Mutants of a minibinder against 2-amino-4-hydroxy-6-hydroxymethyldihydropteridine pyrophosphokinase

The target came from a Gammaproteobacteria bacterium.

Target sequence: MPGVTGYIGIGSNLGTPLEQVSHAIHDLRSIPEIDVLRVSSLYRSKPLVLPGEDSSNHPDYINAVMEISTALPVEVLLTVLQGIELEYGRLRSSRRWEPRTLDLDILLYGGMTFESDRLVIPHPGIACRDFVLYPLKELCPQLIVPGHGRVEDLCRACENRGLQRLSIKP

Starting binder sequence: HSDESSKSAEKFYDKLLSFYQKYRERNAKKKKEKQRKRFLQFFARFLILLQKENYNYDLTDEDFLKLFEEFLKKQ

Predicted structure:
Amino acid sequence: MPGVTGYIGIGSNLGTPLEQVSHAIHDLRSIPEIDVLRVSSLYRSKPLVLPGEDSSNHPDYINAVMEISTALPVEVLLTVLQGIELEYGRLRSSRRWEPRTLDLDILLYGGMTFESDRLVIPHPGIACRDFVLYPLKELCPQLIVPGHGRVEDLCRACENRGLQRLSIKP
Amino acid sequence: HSDESSKSAEKFYDKLLSFYQKYRERNAKKKKEKQRKRFLQFFARFLILLQKENYNYDLTDEDFLKLFEEFLKKQ
């Protein structure tokens, strides 16, 4: 059976975000069961904050989206991604608990809708986050997000909060 | 009824992540970057094996370690 096409969001805003995003993409490419087909440009984005909250002390994110093909069941895929996230938090810094410096999110897994305590697909933020939609549009503007519509239409409706596409390639 | 099955699956994956974390922390000082990458490469296969063999979330960390090391020997 051919693999399922999926889209993985990646973000980092602590430590060395550019290096961490690039290294995590490399880690994914090293997993035989995951074929990384395409990677979007890197983007710099402002962190999400609550209304009225001061964001002056929150570092910007480096974000990208990957298109993958995998035969892994979606919950196995999630667990593999969570393992990689651990490599960029507690395992890299010390034996003490520290915040994760890398996020890996399953945005889409084929045309599937799925909901559990661990995982919601399409990702709950997919339809309204500039740092998800603009990289997705770069990869596949005609992509249909189940329950929401086409990525290019979602981008048109989405507030762009100063998202900056970087010239540095992942 | 479906809620109990979903909760059992979630507990299983939570235990696997706990095992991953403990294993990697235990080995972080002694393992080279090459061993880290080998672990990542085979982790997905190990998870598929556990799913196919119908292992459940009642396994201890020691049980997971033995199973994973035995799995690696066959690779």
């Amino acid at each position: 059976m051919p693999g399922v096409t999926g889209y993985i969001g990646i973000g980092s805003n602590l430590g060395t975000p550019l290096e961490q995003v690039s290294h995590a993409i490399h880690d994914l490419r090293s997993i035989p069961e995951i074929d990384v087909l395409r990677v979007s440009s890197l983007y710099r984005s402002k962190p999400l904050v609550l209304p009225g909250e001061d964001s002056s002390n929150h570092p910007d994110y480096i974000n990208a989206v990957m298109e993958i093909s995998t035969a892994l069941p979606v919950e196995v895929l999630l667990t593999v991604l969570q393992g990689i996230e651990l490599e960029y938090g507690r395992l890299r810094s010390s034996r003490r608990w520290e915040p994760r410096t890398l996020d890996l999110d399953i945005l889409l897994y084929g045309g599937m809708t799925f909901e559990s305590d661990r995982l919601v697909i399409p990702h709950p933020g997919i339809a309204c986050r500039d740092f998800v939609l603009y990289p997705l549009k770069e990869l596949c503007p005609q992509l249909i997000v189940p329950g929401h519509g086409r990525v290019e239409d979602l981008c048109r409706a989405c507030e762009n909060r100063g998202l900056q596409r970087l010239s540095i390639k992942p | 009824h479906s809620d109990e099955s979903s909760k059992s699956a979630e507990k299983f994956y939570d235990k696997l992540l706990s095992f991953y974390q403990k294993y990697r922390e235990r080995n972080a000082k002694k393992k080279k970057e090459k061993q880290r990458k080998r672990f990542l490469q085979f982790f997905a296969r190990f998870l598929i094996l556990l799913q196919k063999e119908n292992y459940n979330y009642d396994l201890t960390d020691e049980d997971f370690l033995k199973l994973f090391e035995e799995f690696l020997k066959k690779q």

Nothing was measured in the laboratory: all structures and effects on binding were computational predictions.

The first mutant, Leu40Phe, changed a leucine in the binder's second helix that rested against target Asp27 and Ile84. The predicted verdict for binding was impairment, so the starting design remained the incumbent, the best design so far. No reliable pose emerged, perhaps because the larger ring did not fit the leucine's space.

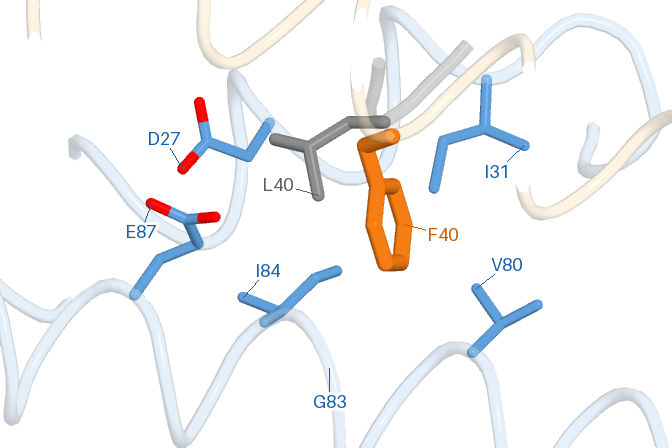
Leu40Phe near target Asp27, Ile84 and Glu87, with the old side chain gray, the new one orange and target residues blue. In every panel, a dashed line is a polar contact in that particular model; the text counts only contacts that most of the models share.

Asp14Glu lengthened an acidic side chain in the first helix that only grazed target Arg118. It was annotated as affinity-preserving in the prediction and was not kept. The glutamate found no stable partner, and there had apparently been little to lose.

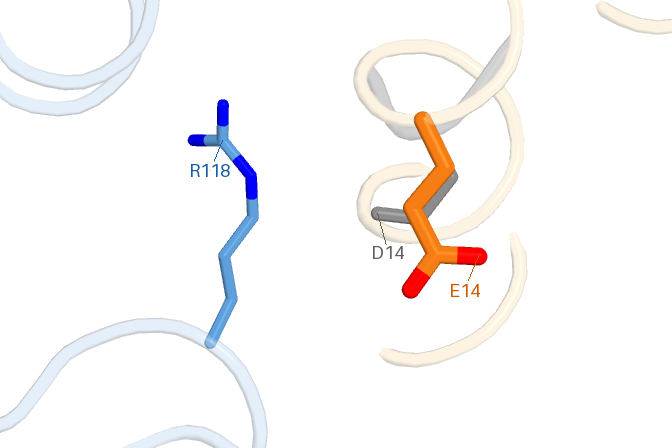
Asp14Glu beside target Arg118.

Glu10Val+Arg24Asn altered both ends of the first helix's contact surface. Glu10 had lain against target Asp117 and Arg118, hydrogen-bonding to the Asp117 backbone despite their like charges, while Arg24 had formed a salt bridge with target Glu87. The computed effect was strongly unfavorable, and the pair was discarded. The complex could not be modelled with confidence. Neither new residue could supply the old charge, but their effects were inseparable here.

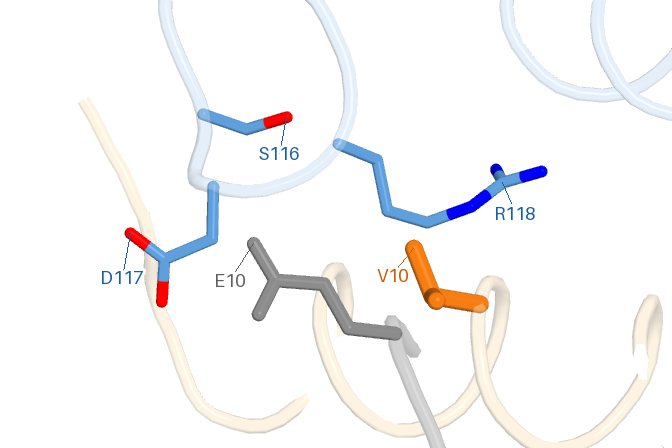
Glu10Val, laid onto the incumbent's pose, near target Ser116, Asp117 and Arg118.

Glu10Met replaced the same glutamate with a flexible, uncharged residue. The predicted verdict was essentially no change, and the incumbent stayed. Methionine still lay against target Asp117 and Arg118, and binder Lys37 picked up target Ser30. Relief of the charge repulsion may have offset the lost hydrogen bond.

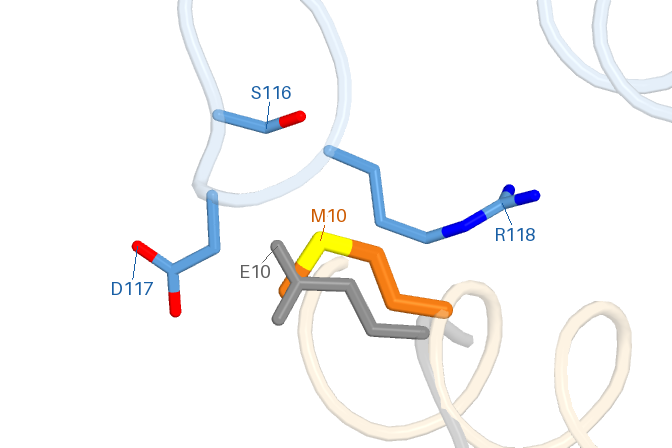
Glu10Met near target Ser116, Asp117 and Arg118.

Tyr20Gln removed a first-helix ring that covered target Gly83 and Leu86 and hydrogen-bonded to the Gly83 backbone and to Glu87. It was predicted to be affinity-lowering and was dropped. Its placement on the target was uncertain. Glutamine can form hydrogen bonds, but probably lacked the reach and broad face that tyrosine offered this target helix.

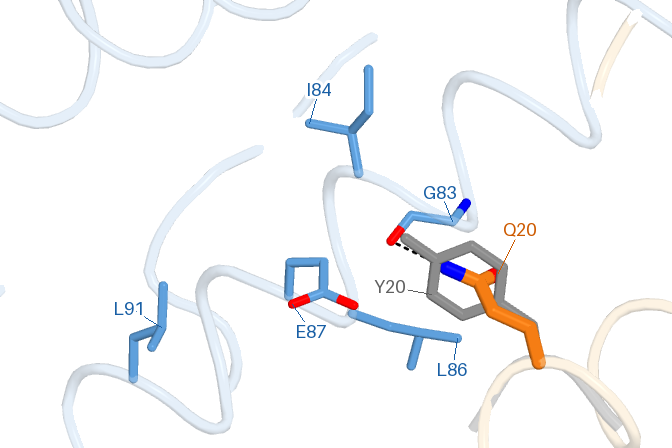
Tyr20Gln near target Gly83, Leu86 and Glu87.

Arg24His+Leu40Arg changed the binder's salt-bridge partner for target Glu87 and the leucine against target Asp27 and Ile84. The modelled effect was highly unfavorable, and neither mutation was retained. No dependable pose was found. Histidine is shorter than arginine and mostly neutral, and Arg40 would bring bulk and charge to a partly nonpolar site; either could have been responsible.

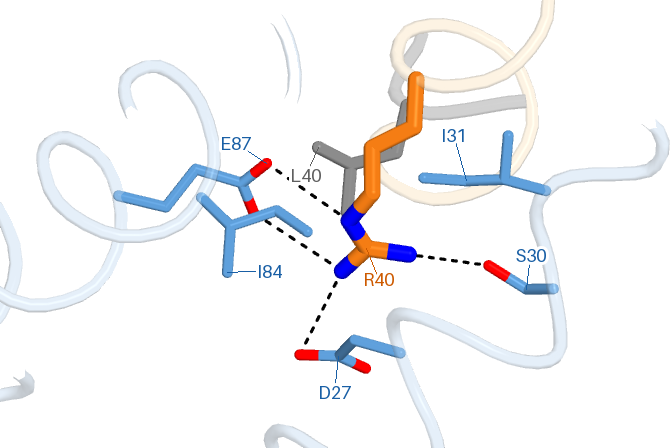
Leu40Arg near target Asp27, Ile31 and Ile84.

Tyr13His put a smaller ring where tyrosine had leaned on target Glu75, Val76 and Arg118. The computed verdict for binding was little change, leaving the incumbent in place. Histidine hydrogen-bonded to target Thr79, Gln82 and Arg118, but binder Glu10 and Gln41 lost their hydrogen bonds to the target backbone. Gains and losses seemed to cancel.

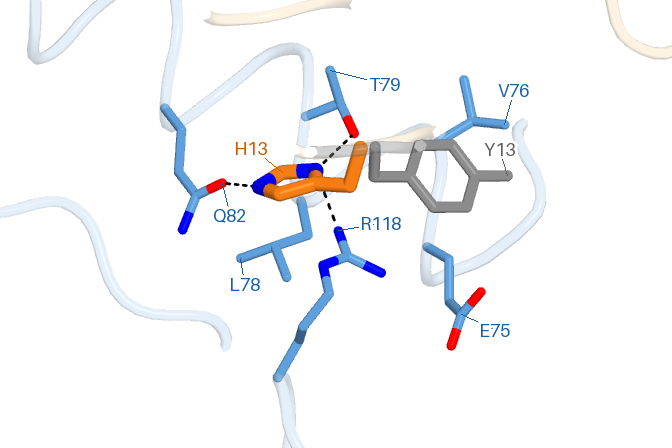
Tyr13His near target Glu75, Val76, Thr79, Gln82 and Arg118.

Arg36His+Ala44Gly shortened side chains in the second helix. Arg36 had made a salt bridge with target Asp27 and lain against Glu87, while Ala44 had only brushed target Ile31, Glu33 and Val80. The mutant was predicted to be strongly affinity-enhancing and became the incumbent.

His36 nestled against both target Asp27 and Glu87 and hydrogen-bonded to each, whereas Gly44 made only glancing contacts. Binder Phe39 gained target Gly83 and Ile84, and Leu40 gained Ile31, although binder Lys37 and Gln41 lost their hydrogen bonds. The smaller residues may have let the helix settle more closely, but neither mutation was tested alone.

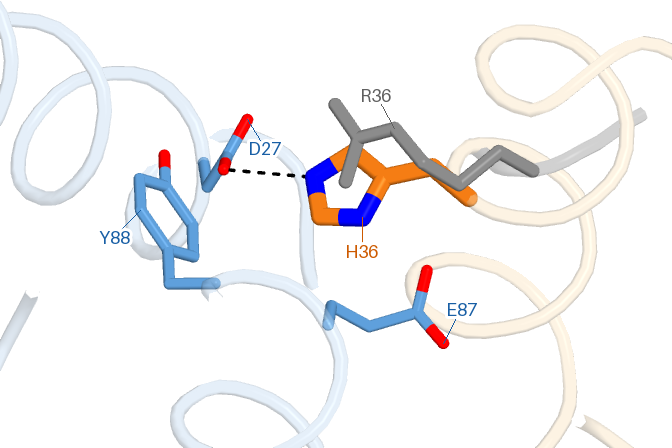
Arg36His near target Asp27, Glu87 and Tyr88.

Gln41Gly+Phe43Tyr, made on this new background, changed a glutamine that skimmed target Ser30 and Pro32 and a phenylalanine seated on target Thr79 and Val80. The predicted effect was very unfavorable, and the mutant was rejected. It gave no trustworthy pose. The added hydroxyl may have suited this largely nonpolar patch poorly, or another glycine near Gly44 may have loosened the helix.

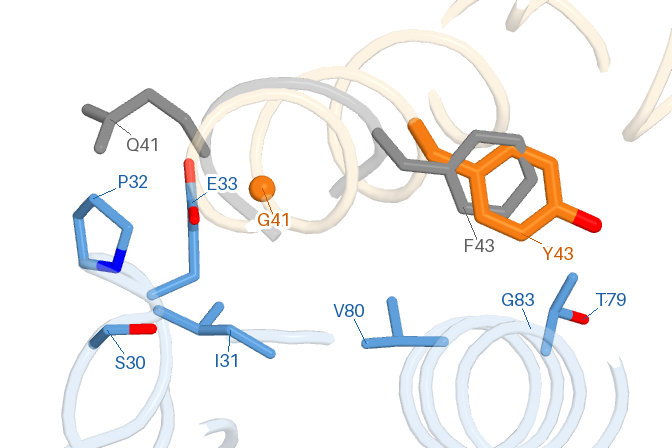
Gln41Gly+Phe43Tyr near target Ser30, Pro32, Thr79 and Val80.

Asp14Glu was tried again, with Asp14 now forming a salt bridge to target Arg118. The predicted verdict was no appreciable change, and aspartate was kept. Glutamate made no lasting contact, suggesting that this bridge contributed little.

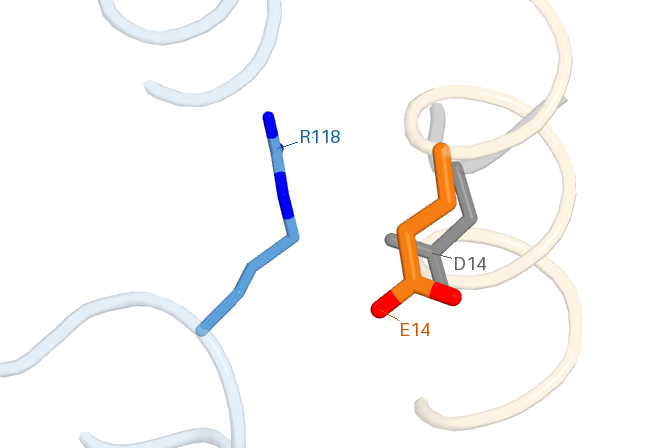
Asp14Glu beside target Arg118.

Glu10Val was then made alone, replacing a glutamate that hydrogen-bonded to target Ser116 and the Asp117 backbone and lay against Arg118. It was computed to be affinity-preserving and was not adopted. Valine retained only the Arg118 contact, but also removed the repulsion with Asp117. This tolerance pointed to Arg24Asn as the likelier problem in Glu10Val+Arg24Asn, though the backgrounds differed.

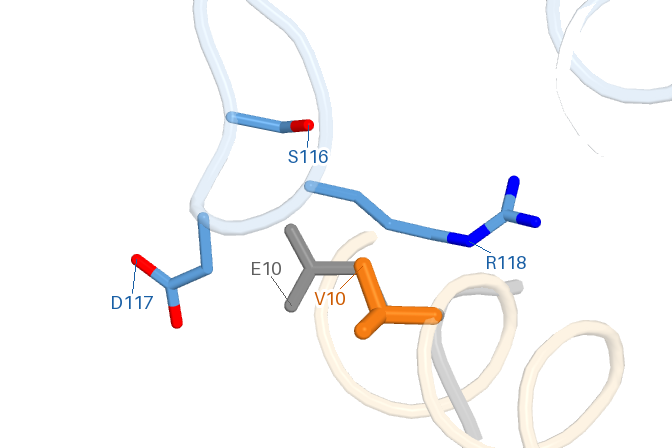
Glu10Val near target Ser116, Asp117 and Arg118.

Gln35His changed a second-helix residue with no persistent target contact. The modelled effect was neutral, and the incumbent stood. Histidine also stayed clear of the target, which probably explained the indifference.

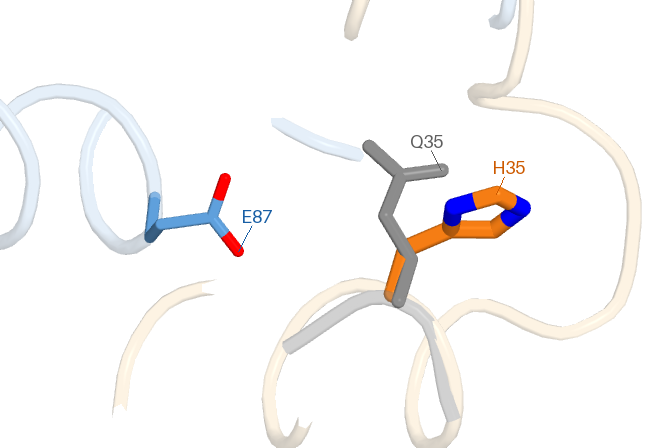
Gln35His, shown with target Glu87.

Leu16Pro+His36Pro placed a proline in each helix, replacing a leucine that grazed target Thr79 and the histidine bridging target Asp27 and Glu87. The predicted verdict was severe impairment, and the pair was discarded. Pro16 had no stable contact and Pro36 only skimmed Glu87. The binder shifted, with its Phe42 and Arg45 meeting target Pro32 and its Phe39 leaving Gly83. Proline lacks a backbone hydrogen-bond donor, so helix distortion probably compounded the loss of the histidine's bonds.

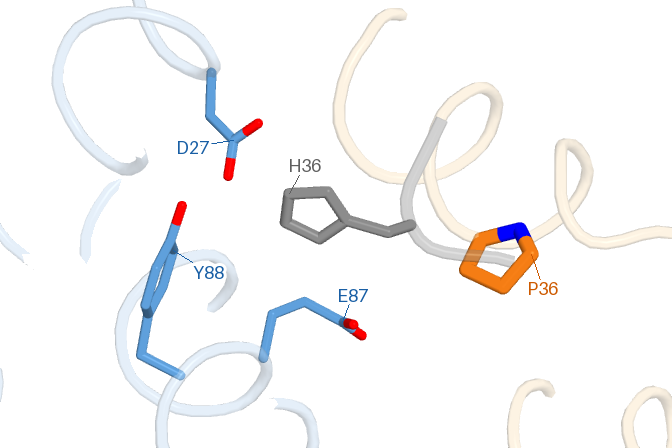
His36Pro near target Asp27, Glu87 and Tyr88.

Tyr13Leu+Gln41Leu substituted leucine for the tyrosine on target Glu75, Val76 and Arg118 and for the glutamine at the edge of target Ser30 and Pro32. It was predicted to be strongly affinity-lowering and was set aside. Leu13 kept Glu75 and Val76 but lost Arg118, and Leu41 settled on Ser30. Binder His36 fitted less closely against target Asp27, and Leu40 lost Ile31. A slightly unseated second helix might explain the result, but neither mutation could be singled out.

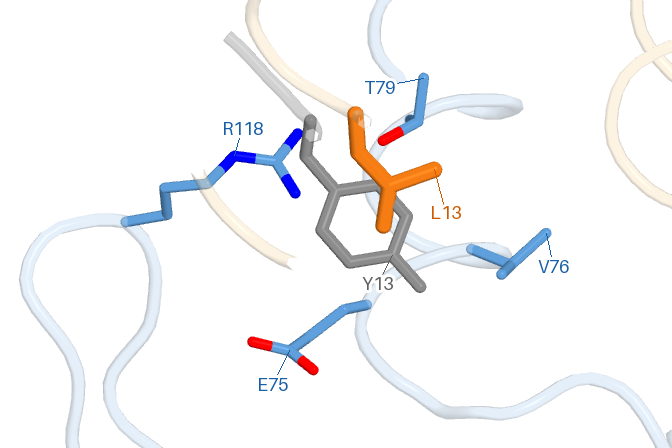
Tyr13Leu near target Glu75, Val76, Thr79 and Arg118.

Leu17Phe enlarged a first-helix residue that rested on target Thr79 and Gln82. The computed effect was strongly favorable, and this mutant became the incumbent.

The binder moved to a new pose, with Phe17 against target Leu86 and the loop residues Leu91 and Arg92. Binder Phe12 took up target Thr79 and Arg118, and Asp14 paired with Arg92, while binder Glu10 left Arg118 and Tyr13 left Glu75. A broad ring suits leucine side chains and the long stem of arginine, so the gain probably came from this patch together with the repositioning.

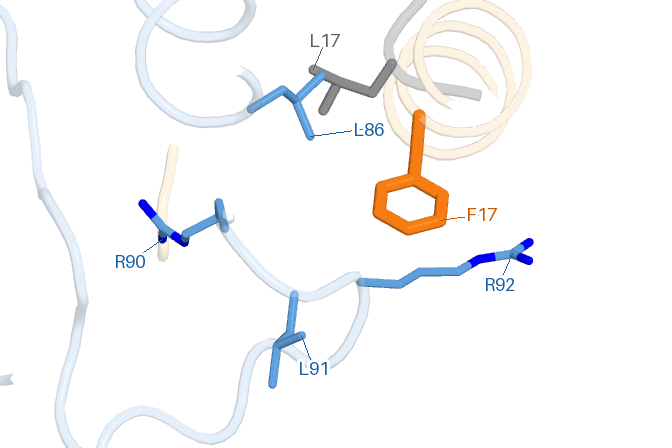
Leu17Phe near target Leu86, Leu91 and Arg92, with the old binder laid onto the new pose.

Tyr13Leu+Lys37Ile changed a tyrosine that now lightly touched target Gln82, Leu86, Arg90, Leu91 and Arg92, and a lysine with no regular partner. The predicted verdict was marked impairment, and the incumbent was retained. The pose was uncertain, and the sparse earlier contacts did not explain so large a loss. Both mutants containing Tyr13Leu fared poorly while Tyr13His was tolerated, hinting that a ring mattered, although leucine was never tested alone.

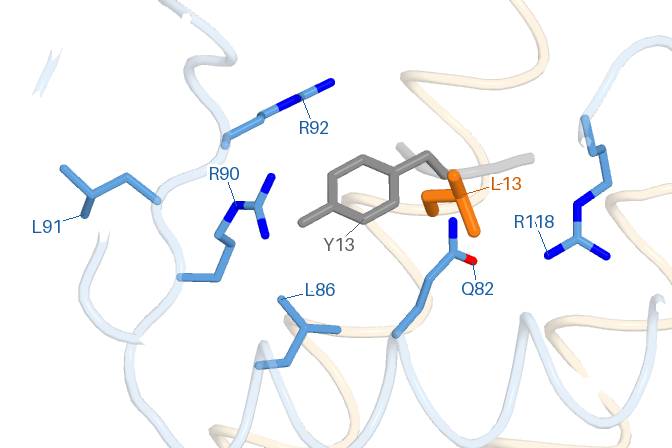
Tyr13Leu, laid onto the incumbent's pose, near target Gln82, Leu86, Arg90, Leu91 and Arg92.

Asp14Ser+Leu16Pro replaced the aspartate salt-bridged to target Arg92 and the leucine now lying across target Thr79, Gln82 and Leu86. It was predicted to be sharply affinity-lowering and was not kept. Ser14 had no firm contact, and Pro16 retained only Thr79. The pose shifted: binder Phe12 lost its contacts, while Tyr13 returned to target Glu75 and Phe17 to Gln82. The missing bridge, a distorted helix or both may have undone the arrangement reached with Leu17Phe.

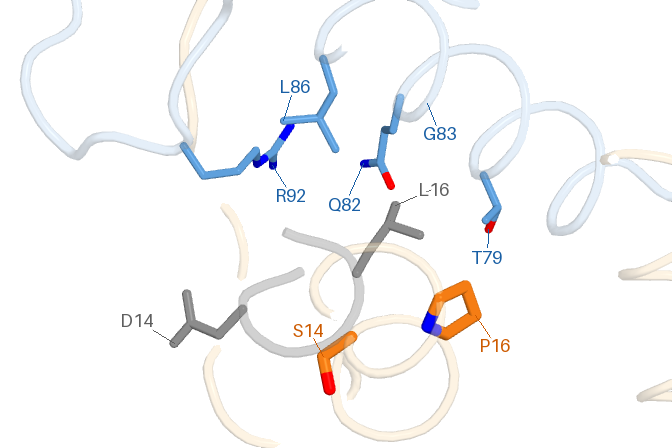
Asp14Ser+Leu16Pro near target Thr79, Gln82, Leu86 and Arg92.

The best design overall was Leu17Phe+Arg36His+Ala44Gly, predicted to bind far better than the starting design, with a confidently modelled interface.

Final binder sequence: HSDESSKSAEKFYDKLFSFYQKYRERNAKKKKEKQHKRFLQFFGRFLILLQKENYNYDLTDEDFLKLFEEFLKKQ

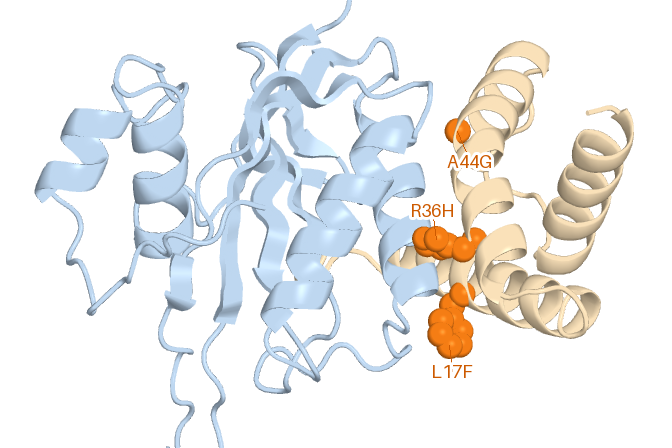
The final complex, with the target pale blue, the binder pale orange and side chains that differ from the start as orange spheres.

The predictions favored a binder that covered the target helix from Val76 to Glu87, and its neighboring loops, with nonpolar and aromatic side chains. On the binder's first helix, Phe12 and Leu16 lay over target Thr79, Phe17 reached Leu86, Leu91 and Arg92, and Tyr20 combined a ring against Leu86 with a hydrogen bond to Glu87. On the second, Phe39 covered target Gly83, Leu40 met Asp27 and Ile31, Phe43 and Leu47 sat on Thr79 and Val80, and Ile48 reached Glu33 and Leu72. Of these positions, only 17, 20 and 40 were varied alone.

Polar groups were favored where they met target charges: binder His36 between Asp27 and Glu87, introduced together with the small Gly44, and binder Asp14 opposite Arg92. Binder positions 10 and 35 tolerated the substitutions tried before the pose changed. The predictions argued against larger residues at binder position 40 and against glutamine at 20. On the weaker evidence of paired mutations, they also disfavored helical prolines, leucine at 13, replacement of Arg24, and Gln41Gly+Phe43Tyr.